# A minibinder for a predicted peroxiredoxin

The starting design is an 82-residue minibinder that lays two helices against its target, a predicted peroxiredoxin from Hyphomicrobiales.

Target sequence: MHFAISATYGPTDPTRAMLPFIFATSAVQSGDSVTLMLFADAVFTAIEGVGAKLVPVGPPNRYEEIAAHPNVTLMVCKPCVEARGLAASALDKRVKLAGMNEFHAAAKQPDSRVVNF

Starting sequence: AWILLLISWIIWINIKGVYRGFRKGLIELYKKYGKKIKKAIKKGKPNRKIIKINRKLNKKLRKLNKIKDRLIREVIKILTKP

Modelled complex:
């Protein structure tokens, strides 16, 4: 099964910012594949060195595990990054700059489910 | 047309400036409080102390976010007033 996960919360709300990564952990542990897309302020989580430093209240930090996982495609919204003045070189090298078309394609797969955070 | 392009360029630069300051504040807070949390764990501090440090970080993160949102609103308001 495939999960298309959207995320809108960034590092100023680290608990909510981590929830998409927690869901992705459960999904890959069950043998599923994941497309995780960071929109809006969530793109700040993908800045080099930031995601691993989030300190959620309750859940553990799963950023590094998910960003490195072969069954996970970690995407950041390119227009969102541009609007926020973030250079591609400032982002985690494992992320893919993508648009809504790429997220829509992932969500449209026959055995796909959408989860929005 | 020239005036509208100039206005759009000024808004764009000011918005990106706000986000640049936001990014710097974000990195600084996580660097500072990350060090404090690592030090507390290394010293074997109880979970209550670690939770207290995290609450201080979250309070400052919320304030940083509110300042960023306010500044974006002010830039748009000032530059789009007749």
């Amino acid at each position: 099964m495939h999960f298309a996960i959207s995320a809108t919360y960034g590092p100023t709300d680290p608990t909510r910012a981590m929830l998409p990564f927690i869901f992705a952990t459960s999904a890959v542990q069950s043998g599923d594949s994941v497309t995780l897309m960071l929109f809006a302020d969530a793109v700040f989580t993908a800045i080099e060195g930031v995601g691993a430093k989030l300190v959620p209240v309750g859940p553990p930090n799963r950023y590094e595990e998910i960003a490195a996982h072969p069954n996970v495609t970690l995407m950041v919204c390119k227009p969102c990054v541009e609007a926020r003045g973030l250079a591609a070189s400032a982002l985690d090298k494992r992320v893919k700059l993508a648009g809504m078309n790429e997220f829509h394609a992932a969500a449209k797969q026959p055995d796909s489910r959408v989860v929005n955070f | 047309a020239w005036i509208l392009l100039l206005i759009s360029w000024i808004i764009w630069i000011n918005i990106k400036g706000v986000y640049r300051g936001f990014r710097k504040g974000l990195i600084e807070l996580y660097k500072k409080y990350g060090k404090k949390i690592k030090k507390a764990i290394k010293k074997g501090k109880p979970n209550r102390k670690i939770i207290k440090i995290n609450r201080k970080l979250n309070k400052k993160l919320r304030k940083l976010n509110k300042i960023k949102d306010r500044l974006i609103r002010e830039v748009i308001k000032i530059l789009t007033k007749p």

All structures and binding effects here, however plausible, are computed rather than measured.

On the binder's first helix, Tyr19, Phe22 and Leu26 gather around target Phe44, while Tyr30 hydrogen-bonds to the backbone of target Pro11. On the second, Asn54 and Asn65 hydrogen-bond to target loops, Leu61 rests against target Thr12 and Pro14, and Lys68 forms a salt bridge with target Asp41.

Each round makes substitutions in the reference, the best design so far. Residues belong to the binder unless labelled as the target's.

## Round 1

Problem: Does the variant with isoleucine in place of Lys45 and glycine in place of Lys60 show enhanced predicted affinity over the reference?

Solution: No, greatly diminished. Neither lysine has a steady target contact, so contacts do not explain why the variant lacks a reliable pose. Position 45 lies in a loop, but position 60 is in the second helix, which flexible glycine may destabilize.

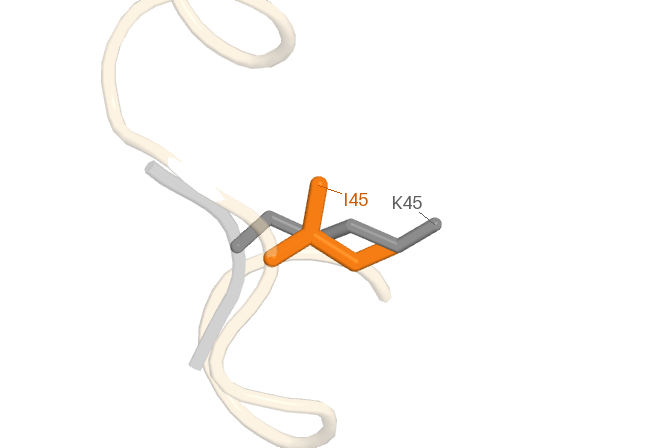
Isoleucine in place of Lys45, with the old side chain gray and the new orange; target residues, blue in close-ups, are too distant to appear. Each close-up shows one of several predicted models, with close polar atoms joined by dashes; the text goes by what most predictions agree on, which may be fewer bonds.

## Round 2

Problem: By your best estimate, do phenylalanine in place of Tyr19 and tryptophan in place of Phe22 strengthen, weaken or preserve binding?

Solution: They weaken it sharply, by this prediction. Both original rings touch target Phe44, with Tyr19 also meeting target Arg84 and Phe22 target Thr12. The variant cannot be placed with confidence, suggesting that aromatic character alone is insufficient: the lost hydroxyl or the larger ring could matter.

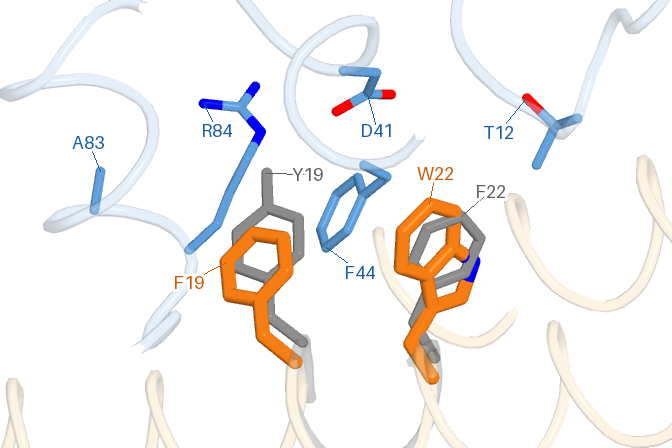
Phenylalanine in place of Tyr19 and tryptophan in place of Phe22, near target Thr12, Phe44 and Arg84.

## Round 3

Problem: Do valine in place of Ile15 and tryptophan in place of Leu26 give better predicted affinity than the reference has?

Solution: No, far poorer. On the first helix, Ile15 only grazes target Ala83, whereas Leu26 nestles against target Pro11 and Phe44. No convincing pose emerges. Tryptophan may be too bulky there, though valine's effect cannot be separated.

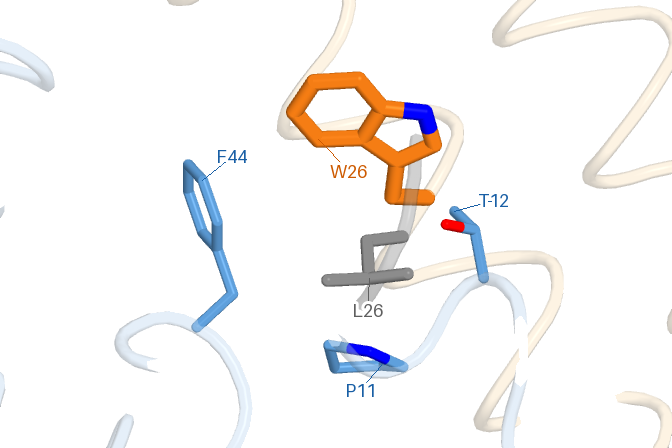
Tryptophan in place of Leu26, overlaid on the reference pose beside target Pro11, Thr12 and Phe44.

## Round 4

Problem: If we put leucine in place of Phe22 and valine in place of Arg23, do we lose affinity?

Solution: Yes, predicted affinity falls steeply. In the reference, Phe22 lies against target Thr12 and Phe44, and Arg23 against target Ile47. The variant's placement is uncertain. Smaller side chains may leave this largely nonpolar patch uncovered, and valine also suits helices less well.

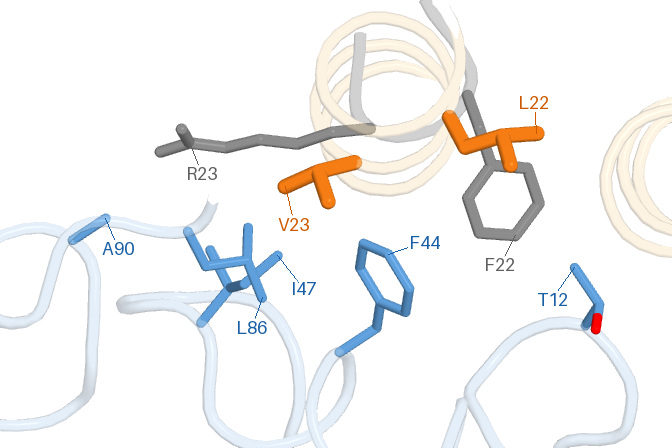
Leucine in place of Phe22 and valine in place of Arg23, overlaid on the reference pose near target Thr12, Phe44 and Ile47.

## Round 5

Problem: Could you check whether histidine in place of Tyr19 and glutamate in place of Tyr30 give the target a stronger partner?

Solution: No, a much weaker one is predicted. Tyr19 contacts target Phe44 and Arg84; Tyr30 combines its hydrogen bond with packing against target Pro11, Lys53 and Leu54. The variant finds no dependable pose, perhaps because smaller, more polar groups cover these surfaces poorly.

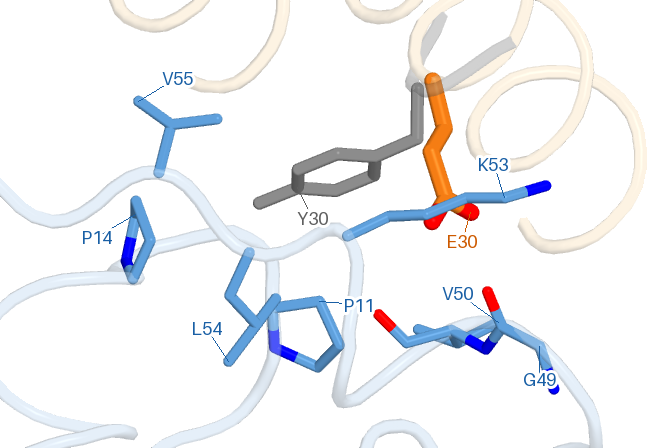
Glutamate in place of Tyr30, overlaid on the reference pose near target Pro11, Lys53 and Leu54.

## Round 6

Problem: Is the variant with isoleucine in place of Leu26 and arginine in place of Tyr30 an improvement over the reference?

Solution: No, it is a large step backward in predicted binding. Both original residues touch target Pro11, and the variant has no clear docking position. Isoleucine stays hydrophobic, while arginine exchanges a hydrogen-bonding ring for a flexible positive chain near target Lys53, making it the likelier culprit.

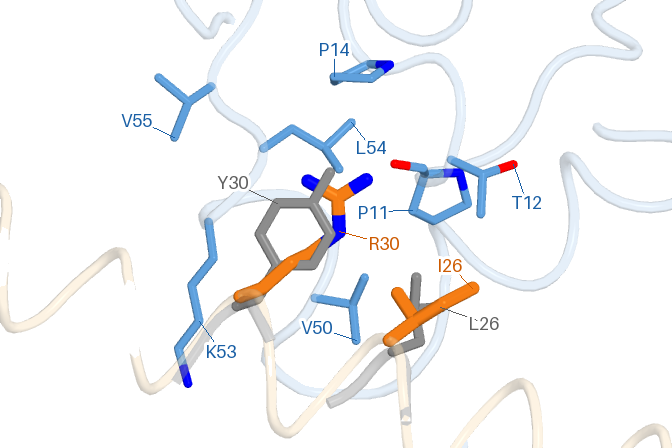
Isoleucine in place of Leu26 and arginine in place of Tyr30, overlaid on the reference pose near target Pro11, Lys53 and Leu54.

## Round 7

Problem: Does the variant with tyrosine in place of Ile15 and arginine in place of Leu61 show enhanced predicted affinity?

Solution: No, severely diminished. Ile15 only brushes target Ala83, but Leu61 covers target Thr12 and Pro14. No trustworthy pose results. Burying a charge against that loop could be costly, although tyrosine's bulk may contribute.

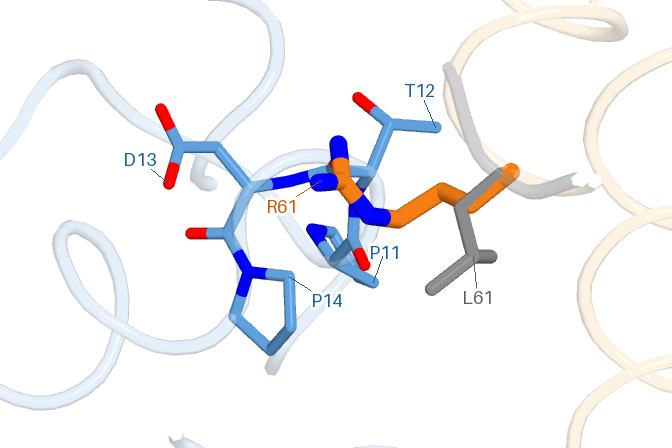
Arginine in place of Leu61, overlaid on the reference pose beside target Thr12, Asp13 and Pro14.

## Round 8

Problem: Would you estimate that valine in place of Ile27 and valine in place of Leu61 strengthen, weaken or preserve binding?

Solution: They weaken it greatly, by this computed estimate. Ile27, on the first helix, skims target Val50, while Leu61 sits against target Thr12 and Pro14. The variant's pose is unresolved; the shorter valines may fail to reach these partners.

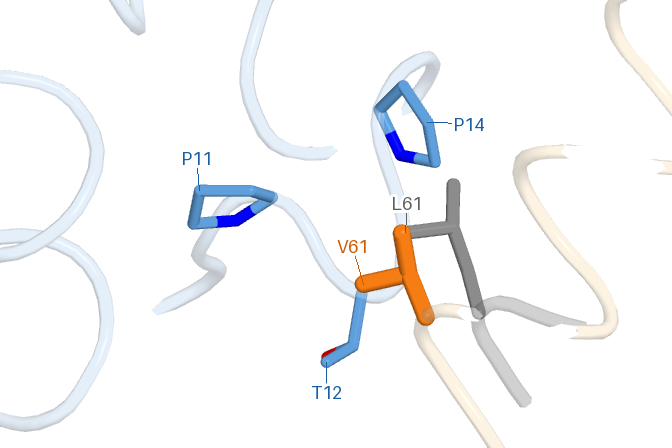
Valine in place of Leu61, with target Pro11, Thr12 and Pro14.

## Round 9

Problem: Do methionine in place of Ile27 and phenylalanine in place of Leu61 give better predicted affinity?

Solution: No, much poorer. The same contacts with target Val50, Thr12 and Pro14 are at stake, and again no firm pose appears. Charged, smaller and larger replacements for Leu61 all fare badly, suggesting that leucine's shape matters, though each comes with another substitution.

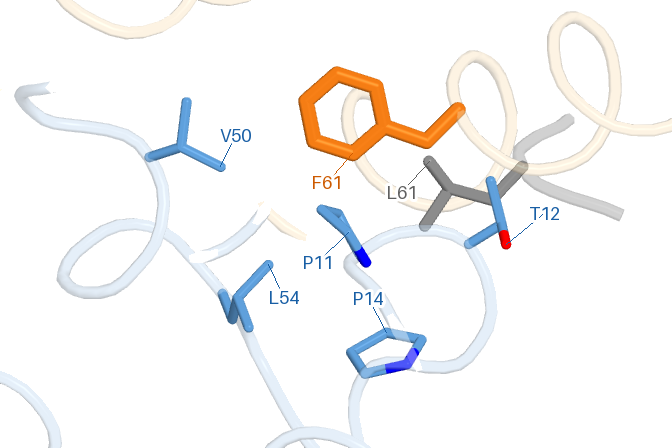
Phenylalanine in place of Leu61, with target Pro11, Thr12 and Pro14.

## Round 10

Problem: If we put lysine in place of Gly17 and isoleucine in place of Leu26, do we lose affinity?

Solution: No, a large gain is predicted, and this variant becomes the reference. Ile26 keeps leucine's contacts with target Pro11 and Phe44 and adds target Thr12, while Arg23 now reaches target Phe44. Position 17 has no steady contact before or after, but replacing glycine may stabilize the first helix. Either substitution could be responsible. Isoleucine's acceptance here adds to the suspicion on Arg30 in round 6.

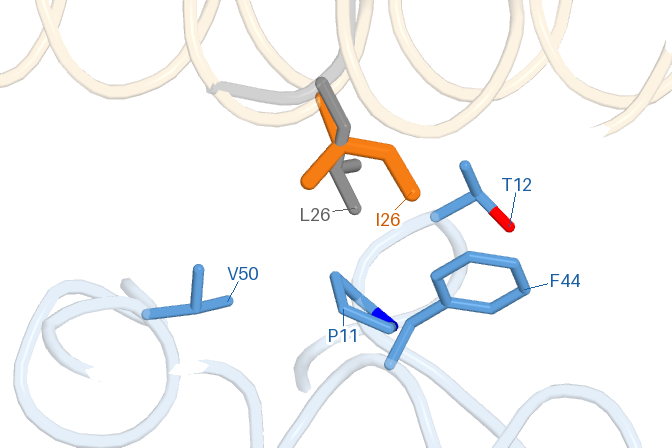
Isoleucine in place of Leu26, with target Pro11, Thr12 and Phe44.

## Round 11

Problem: Could you check whether phenylalanine in place of Asn54 and tryptophan in place of Asn58 give the target a stronger partner?

Solution: No, a far weaker one is expected. On the reference's second helix, Asn54 rests on target Val55, and Asn58 lightly touches target Pro14 and Val57. The variant has no assured placement. Despite the nonpolar surroundings, large rings may not fit.

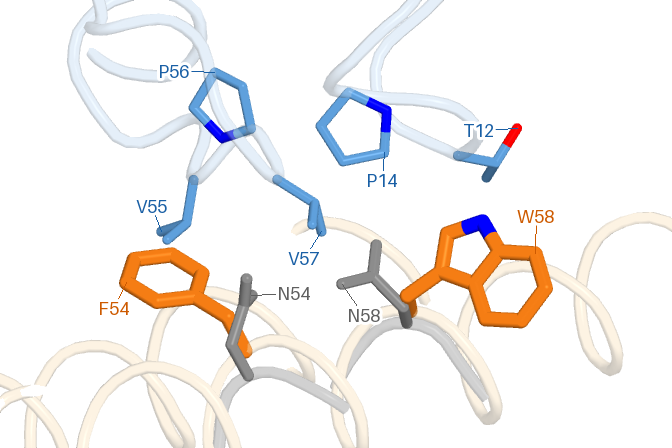
Phenylalanine in place of Asn54 and tryptophan in place of Asn58, overlaid on the reference pose near target Pro14, Val55 and Val57.

## Round 12

Problem: Is the variant with leucine in place of Ile37 and tyrosine in place of Asn54 an improvement?

Solution: No, predicted binding takes a long step backward. Ile37 and Asn54 meet target Val55 from the first and second helices respectively. The variant yields no reliable pose, possibly because altered branching or added bulk spoils that shared fit.

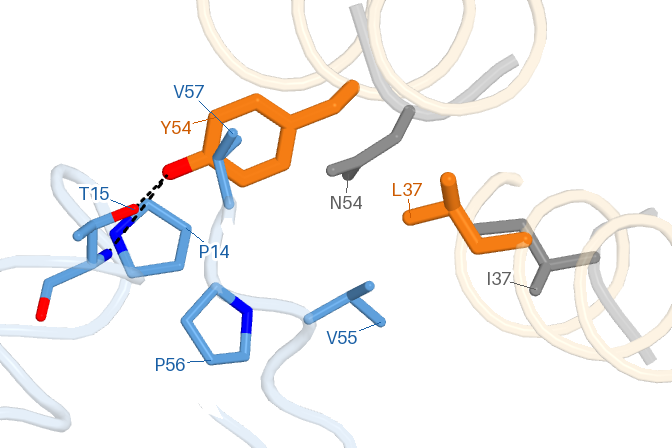
Leucine in place of Ile37 and tyrosine in place of Asn54, near target Val55, Pro56 and Val57.

## Round 13

Problem: Does the variant with tryptophan in place of Asn54 and glutamine in place of Leu61 show enhanced predicted affinity?

Solution: No, greatly diminished. Asn54 contacts target Val55, and Leu61 target Thr12 and Pro14; where their replacements sit is uncertain. Tryptophan may crowd the first site, while polar glutamine may suit the second poorly.

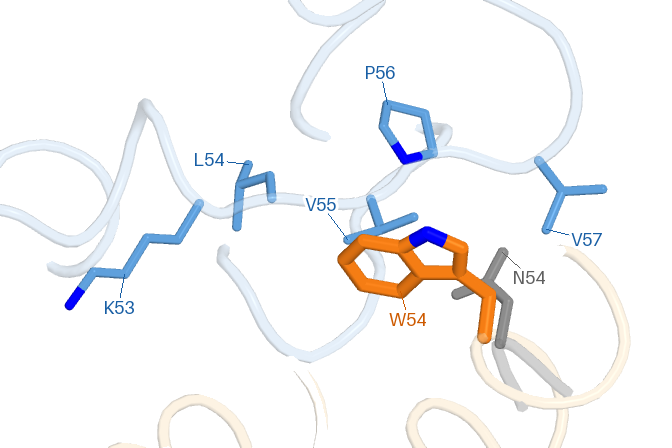
Tryptophan in place of Asn54, overlaid on the reference pose beside target Leu54, Val55 and Pro56.

## Round 14

Problem: By your best estimate, do asparagine in place of Trp12 and glutamate in place of Lys56 strengthen, weaken or preserve binding?

Solution: They strengthen it, by this prediction, and both carry forward into the reference. Trp12, on the first helix, only grazes target Glu82 and Ala83, and Asn12 makes no lasting contact. Position 56, on the second, makes none in either form. The contacts do not explain the gain.

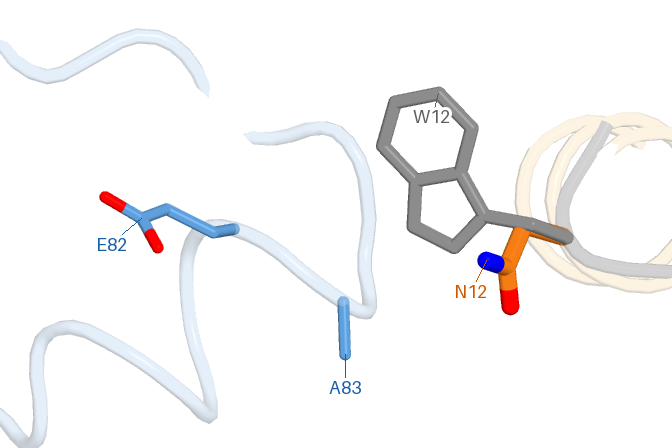
Asparagine in place of Trp12, with target Glu82 and Ala83.

## Round 15

Problem: Do valine in place of Leu57 and methionine in place of Leu64 give better predicted affinity than the reference has?

Solution: No, far poorer. These second-helix leucines make only glancing contact with target Val55 and Thr12 respectively, which hardly explains the loss of a dependable pose. They may instead support the binder's own fold.

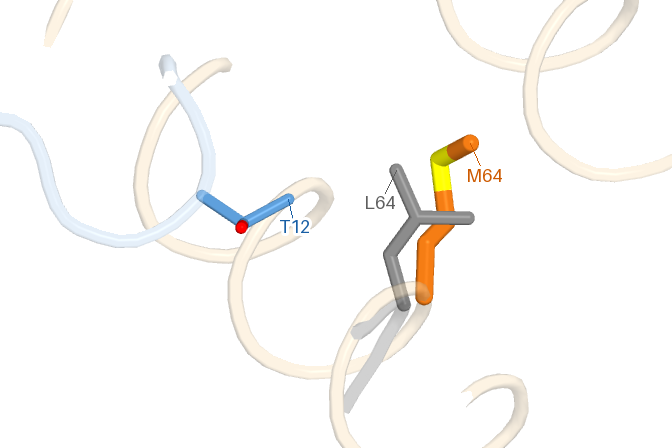
Methionine in place of Leu64, with target Thr12.

## Round 16

Problem: If we put phenylalanine in place of Ile15 and glutamate in place of Asn54, do we lose affinity?

Solution: Yes, predicted affinity drops sharply. The binder adopts a different pose: position 15 moves from brushing target Ala83 to lying against target Pro11, and Glu54 lacks asparagine's contact with target Val55. The new ring contact apparently does not compensate for leaving the earlier arrangement.

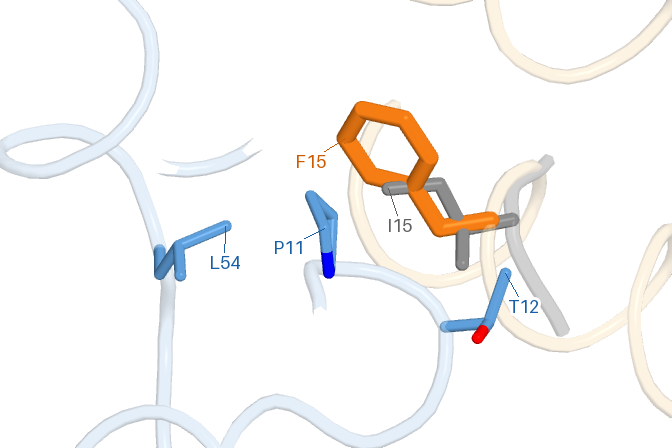
Phenylalanine in place of Ile15, with the reference binder overlaid on the variant's pose near target Pro11, Thr12 and Leu54.

## Round 17

Problem: Could you check whether glutamate in place of Leu71 and lysine in place of Ile72 give the target a stronger partner?

Solution: Yes, a stronger one is predicted, and it becomes the reference. Neither second-helix position steadily touches the target before or after, and Ile26 loses its contact with target Thr12, so contacts do not account for the gain. Charged side chains may simply suit this stretch of helix better.

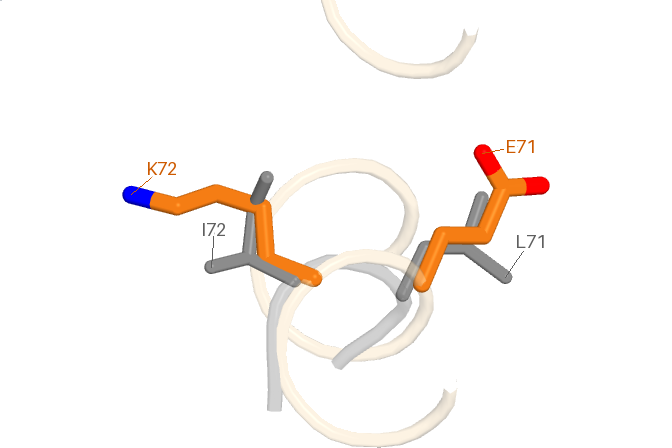
Glutamate in place of Leu71 and lysine in place of Ile72, with no target residue near enough to draw.

## The resulting design and its lessons

The best design overall comes from round 17 and is predicted to bind far better than the start, with a confidently modelled interface. It carries Lys17 and Ile26 from round 10, Asn12 and Glu56 from round 14, and Glu71 and Lys72.

Final sequence: AWILLLISWIININIKKVYRGFRKGIIELYKKYGKKIKKAIKKGKPNRKIIKINRELNKKLRKLNKIKDREKREVIKILTKP

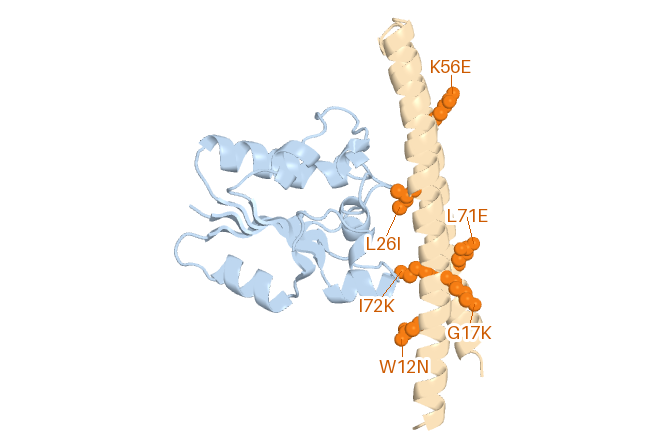
The final complex, with the target pale blue, the binder pale orange and side chains that differ from the start as orange spheres.

On the first helix, the predictions favor surrounding target Phe44 with the rings of Tyr19 and Phe22, the long chain of Arg23 and a medium-sized hydrophobic residue such as Ile26. They also favor keeping Tyr30, which both packs against target Pro11 and hydrogen-bonds to its backbone. Lys16 extends the interface to target Ala83 and Gly85, and Ile37 to target Val55.

On the second helix, they favor compact Asn54 hydrogen-bonding to the backbone of target Val55, and leucine at 61 against target Thr12 and Pro14. The hydrogen bond from Asn65 to target Thr12 and the salt bridge from Lys68 to target Asp41 persist, though neither position is varied.

The predictions disfavor aromatic or acidic residues at 54, charges at 30 or 61, resizing Phe22 or Leu61, and tryptophan at 26. Because substitutions come in pairs, these remain inferences. Every predicted gain keeps the central contacts and places polar or charged residues where the binder has little or no contact with the target.